Changes to a minibinder against a DUF2442 domain-containing protein

Target, a DUF2442 domain-containing protein (possibly one domain of it): MTPRVKAILPTLPSSLTIDWADGRRSTANLTGWIATGGELLAPLRSAGIWETAKVTDYGASVEWEGDDLAIDSYHLYQIAEDQRDFDVDDLRKWQEDIGLSNNEAADFLGVTLRTWNNYRAGTPVSHAVKMLLRASQRDPLLLHAHFRPRRPGRPRHAA

Starting binder: EERYVLSQYNIGNYLFKLLVYRKNEEEDEYDVVLEVKVKKDGKKYKGEKKLKIDSKEELEKLIEEFHKNRGKEALEILLKER

In silico complex, binder last:
Amino acid sequence: MTPRVKAILPTLPSSLTIDWADGRRSTANLTGWIATGGELLAPLRSAGIWETAKVTDYGASVEWEGDDLAIDSYHLYQIAEDQRDFDVDDLRKWQEDIGLSNNEAADFLGVTLRTWNNYRAGTPVSHAVKMLLRASQRDPLLLHAHFRPRRPGRPRHAA
Amino acid sequence: EERYVLSQYNIGNYLFKLLVYRKNEEEDEYDVVLEVKVKKDGKKYKGEKKLKIDSKEELEKLIEEFHKNRGKEALEILLKER
């Protein structure tokens, strides 16, 4: 199901605050979309044009004044979700869904256990770690290639 | 006969747009248009492909494919470059 937009507020730089029909609110920074959109999207770099953003097609798209200046609600939603902070609840769910120990999560993310524990306690994840977390949710090959499980049960040494 | 934009997104210089026209409310028959546009050196070029979809399930699958950002593959299908 494609999410539908109820209301939009353009802000600078190149950002939208979005009220979704289901009652959620998101923010999306579309600078990257515009920068990679070639000549077709170049007019959106103007603040005057940016401010003309409006909801169209019964919430299925957002449109600006000009030719072909629009984005559908699906991609707008995906960009907003990729940009959303990865908070403690997101980390806990990510870890639980895969079944990673704290050591295994730190190893996979390429951080120290201390850094991982700080993230679990509320320290904002670094930009690079956030991108890796989002990518691992979309591509199981990342786990297949890089996850190194610790053995079940802690080894005991009778020494 | 009502037109809906189901997907519109730009990847690089390419605009991809998926439009559906519903001709008959009593039947699950959809006329679908895939549009690809590119603007280069101040000029616009357009390609399009028309599809007829006979089920809501097939329409949902098509929308899902386009939402997966498959513009390069769609472009190769539509324009038959080379």

All structures and outcomes here are computed predictions, untested by experiment.

1. R70->N is predicted to be beneficial. In this binder loop, arginine has no stable partner on the target, whereas asparagine hydrogen-bonds to target H75. The shorter, neutral side chain probably places its polar group better. This design becomes the current lead.

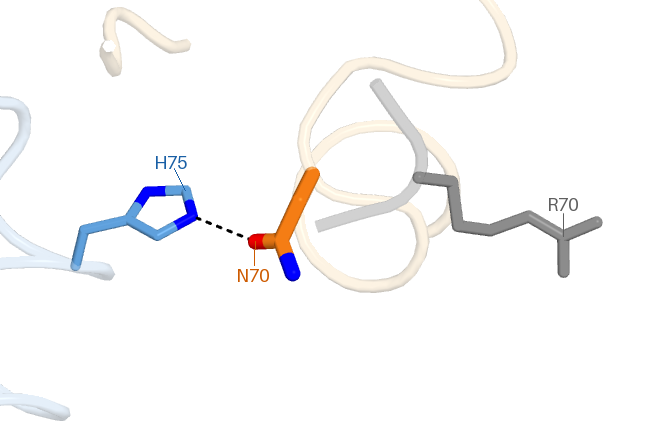
R70->N beside target H75, with the old side chain gray, the new one orange and the target residue blue. Only one of the repeated predictions is pictured each time, with dashes for its possible hydrogen bonds; the discussion ignores those that don't recur across predictions.

2. Y4->P with Y9->R is far inferior by the score. Both sit in the binder's first strand, where Y4 rests against target D57 and Y9 against target W33, I71 and H75. Afterward the binder cannot be placed reliably. Proline may distort the strand, and arginine may put charge on a largely nonpolar patch, but their effects cannot be separated. Neither is kept.

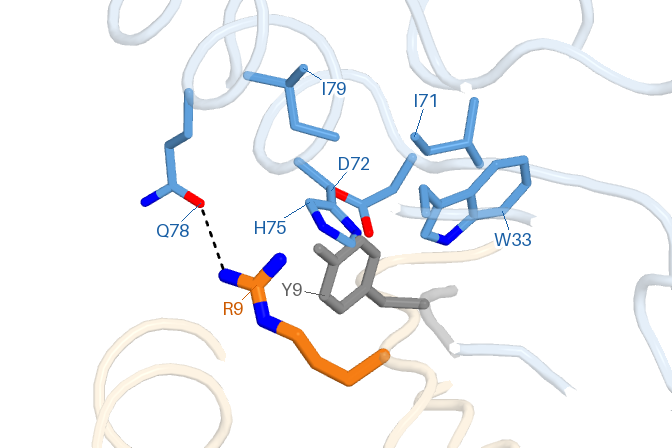
Y9->R among target W33, I71, D72, H75, Q78 and I79.

3. H67->F is predicted to be strongly deleterious and is dropped. Histidine in the binder's helix lies against target Y74, and phenylalanine leaves the binding arrangement uncertain. Histidine's smaller size or polar ring nitrogens may matter, since aromatic character alone does not appear sufficient.

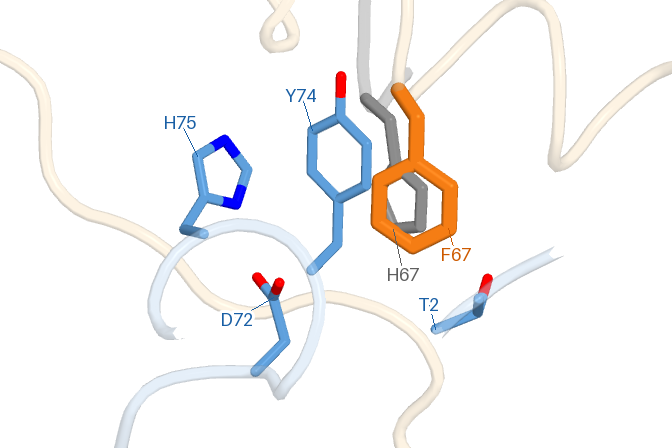
H67->F near target T2, D72, Y74 and H75.

4. V5->I comes out about neutral. Valine in the first strand contacts target D57 and forms a backbone hydrogen bond with it, while isoleucine only grazes it. Binder R3 gains a salt bridge to target E63 and binder Q8 a hydrogen bond to the target A70 backbone, but binder S7 loses its bond to target D72. These shifts may cancel, and the current lead stands.

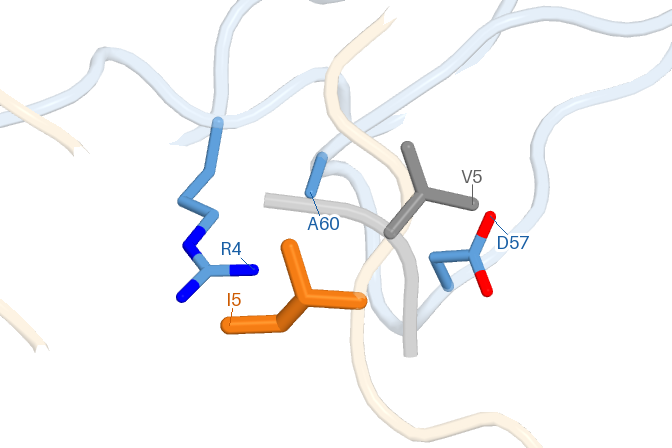
V5->I with target R4, D57 and A60.

5. By the score, H67->Y is inferior to the current lead. Tyrosine preserves the contact with target Y74 and also reaches target T2, so the contacts do not explain the decline. As with phenylalanine, the larger ring may fit less well. Histidine stays.

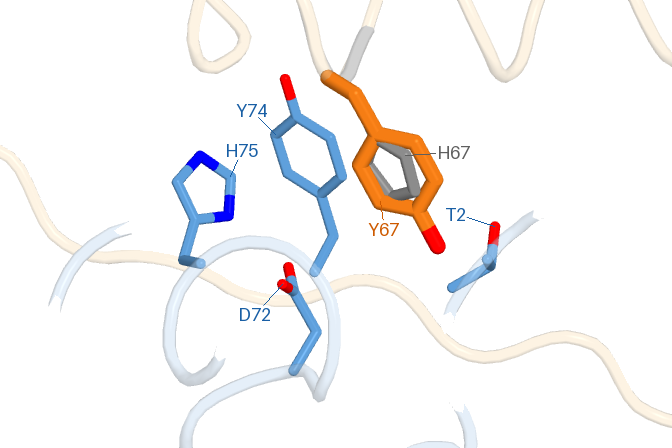
H67->Y near target T2, D72, Y74 and H75.

6. For Y9->I, the predicted effect is strongly deleterious. Tyrosine spans target W33, I71 and H75, but isoleucine retains only H75. Neighboring binder Q8 gains a hydrogen bond to the target A70 backbone while losing its backbone pairing with target D72. A short, branched side chain seems unable to cover this patch, and the change is discarded.

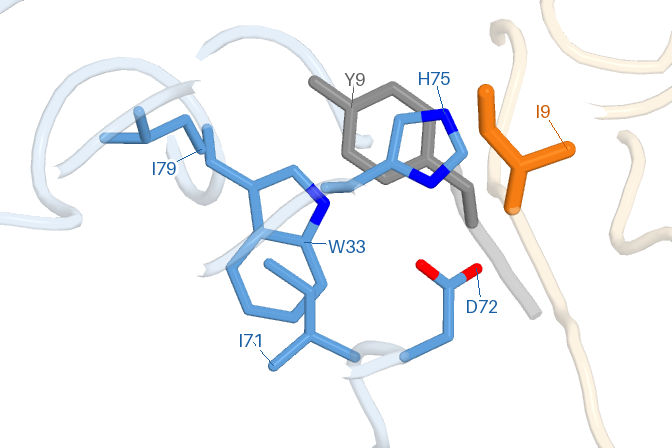
Y9->I among target W33, I71, D72, H75 and I79.

7. K44->Q is superior by the score. Lysine in the binder's fourth strand forms a salt bridge with target D67, whereas glutamine just brushes target L40. Elsewhere, binder Y4 settles against target Y58. Losing a salt bridge does not explain a gain, so the benefit may be indirect, perhaps through that new aromatic contact. The change joins N70 in the current lead.

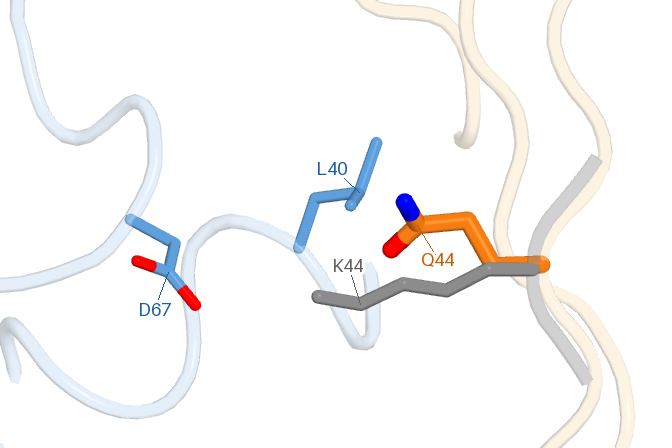
K44->Q with target L40 and D67.

8. Together, V5->I and N69->S are predicted to be beneficial. Binder position 5 trades its backbone hydrogen bond to target D57 for light contact with target R4, D57 and A60. Binder L6 now makes a backbone hydrogen bond to D57, and binder R3 forms salt bridges with target D57 and E63, which may secure the first strand. Position 69, in the binder's helix, has no lasting target contact before or after. V5->I alone is neutral in step 4, but on an earlier lead, so neither change can take sole credit. Both are carried forward.

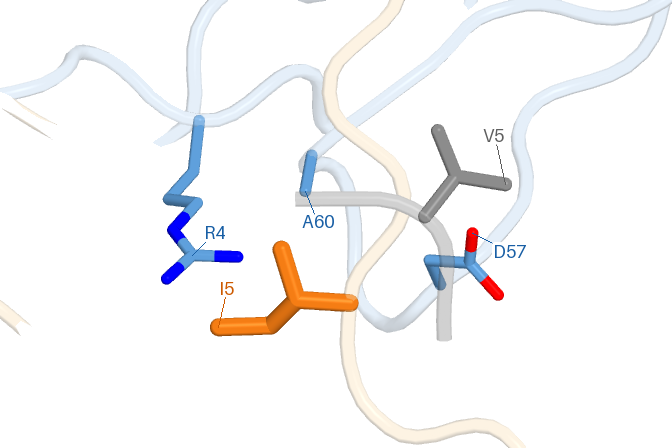
V5->I beside target R4, D57 and A60.

9. K17->R leaves the score essentially unchanged. From the binder's second strand, either residue forms a salt bridge with target D68, suggesting that the two positive groups serve equally well. Binder E35 is no longer close to the like charge of D68, but this brings no clear benefit. The current lead keeps lysine.

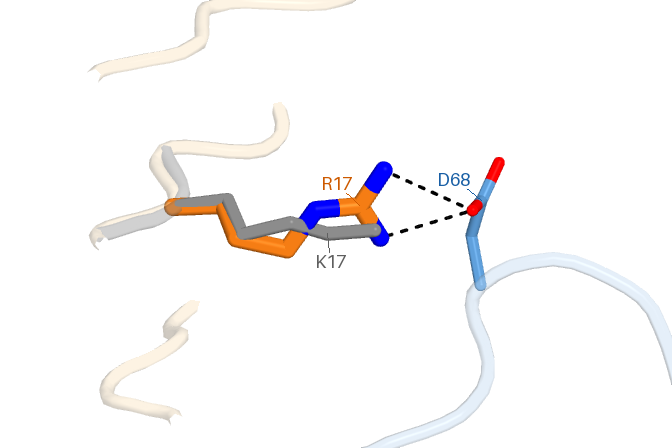
K17->R beside target D68.

10. Pairing K39->I with H67->R gives a design far inferior by the score. Isoleucine in the third strand still lies against target E39 and L40. Arginine keeps the contact with target Y74 and adds a backbone hydrogen bond with target H75. Binder S7 bonds to target D72 and binder K68 meets target Y74, while binder L6 loses its bond to target D57. These contacts do not readily explain so large a decline, nor show which change causes it. Both are dropped.

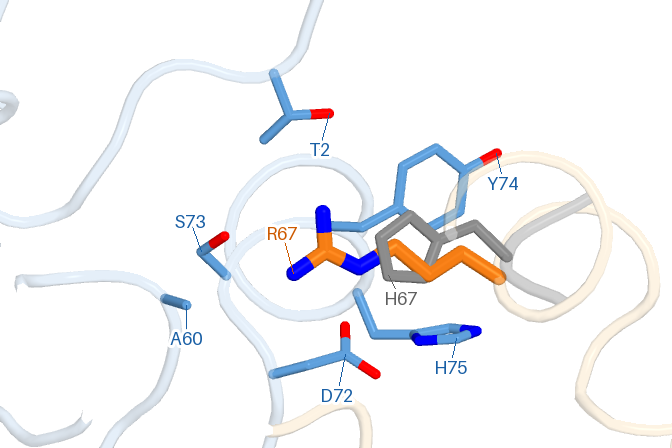
H67->R among target T2, A60, D72, S73, Y74 and H75.

11. The prediction for Y4->K is deleterious. The tyrosine ring leans on target Y58, while lysine scarcely reaches target D57. Binder R3 also loses its salt bridges, and binder L6 its bond to D57. Although the nearby target surface is acidic, a ring appears to hold this end of the strand better than another positive charge. Tyrosine is retained.

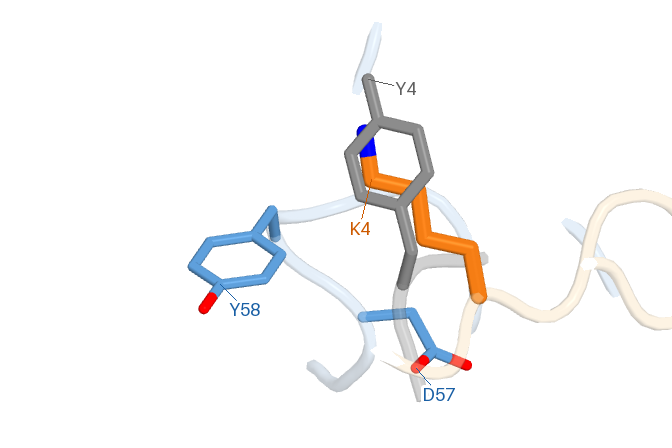
Y4->K with target D57 and Y58.

12. G12->D is far inferior by the score and is set aside. The binder loop keeps its backbone-to-backbone hydrogen bond with target T36, but binder L6 loses its bond to target D57 and its contact with target E63. Glycine may allow a turn that aspartate strains, though the local contact gives no explanation.

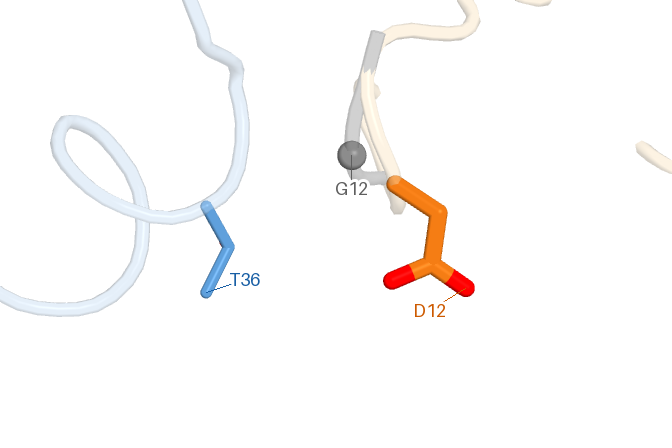
G12->D beside target T36.

13. A strongly deleterious effect is predicted for N10->G. Asparagine in the first strand nestles against target W33 and L41, with a backbone hydrogen bond to W33. Glycine only skims target W33 and G37. Binder Y9 also loses contact with target I71, and binder L6 its bond to target D57. Removing the side chain probably costs packing and loosens the strand, and N10 stays.

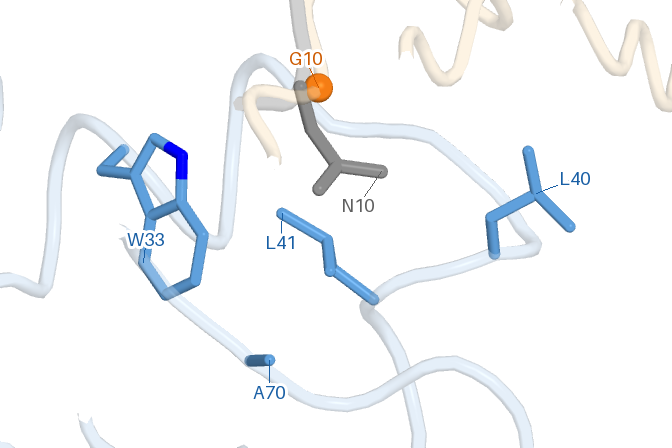
N10->G among target W33, L40, L41 and A70.

14. Y9->F scores as far inferior to the current lead and is not adopted. Like isoleucine, phenylalanine keeps target H75 but loses W33 and I71. Binder N10 separates from target W33 and binder L6 from target S61, although binder Q8 gains a bond to the target A70 backbone. Only the hydroxyl is removed, so its reach or polarity may help seat the ring, even though no hydrogen bond from it is identified.

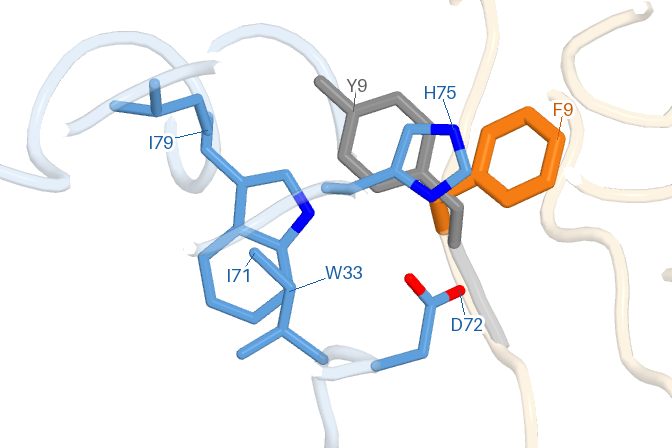
Y9->F among target W33, I71, D72, H75 and I79.

15. K17->P is predicted to be strongly deleterious. Lysine pairs with target D68, while the proline design has no dependable placement on the target. Proline removes both the charge and a backbone hydrogen-bond donor, and may disrupt the binder's sheet. The change is rejected.

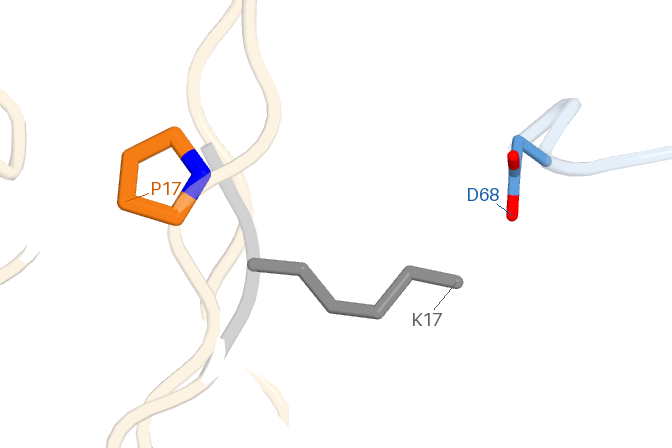
K17->P beside target D68.

The best design overall comes from step 8 and carries V5->I, K44->Q, N69->S and R70->N. It is far superior to the start by the score, and its interface is predicted with confidence.

Final binder: EERYILSQYNIGNYLFKLLVYRKNEEEDEYDVVLEVKVKKDGKQYKGEKKLKIDSKEELEKLIEEFHKSNGKEALEILLKER

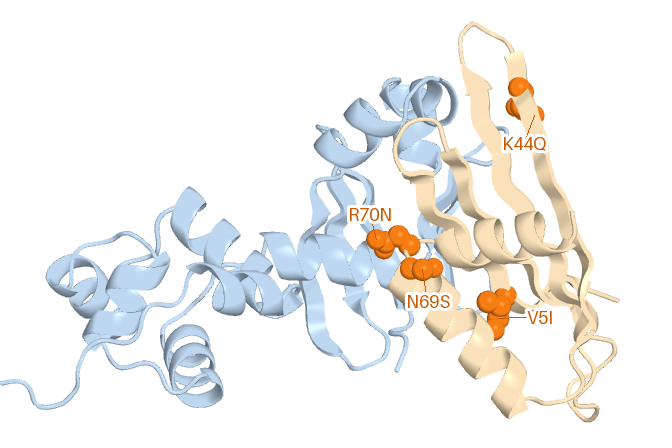
The final complex, with the target pale blue, the binder pale orange and side chains that differ from the start as orange spheres.

The predictions favor a binder whose first strand carries much of the interface. Tyrosine at position 9 covers target W33, I71 and H75, and asparagine at 10 meets target W33 and L41. Tyrosine at 4 rests on target Y58, and arginine at 3 pairs with target D57 and E63. Backbone hydrogen bonds join binder L6, Q8 and G12 to target D57, D72 and T36, respectively.

Elsewhere on the binder, they favor glycine at 12, histidine at 67 against target Y74, asparagine at 70 for target H75, and lysine or arginine at 17 for target D68. Glutamine is preferred to lysine at 44, and I5 with S69 is favored as a pair. They argue against proline in the strands, isoleucine or even phenylalanine at 9, lysine at 4, glycine at 10, aspartate at 12 and larger rings at 67.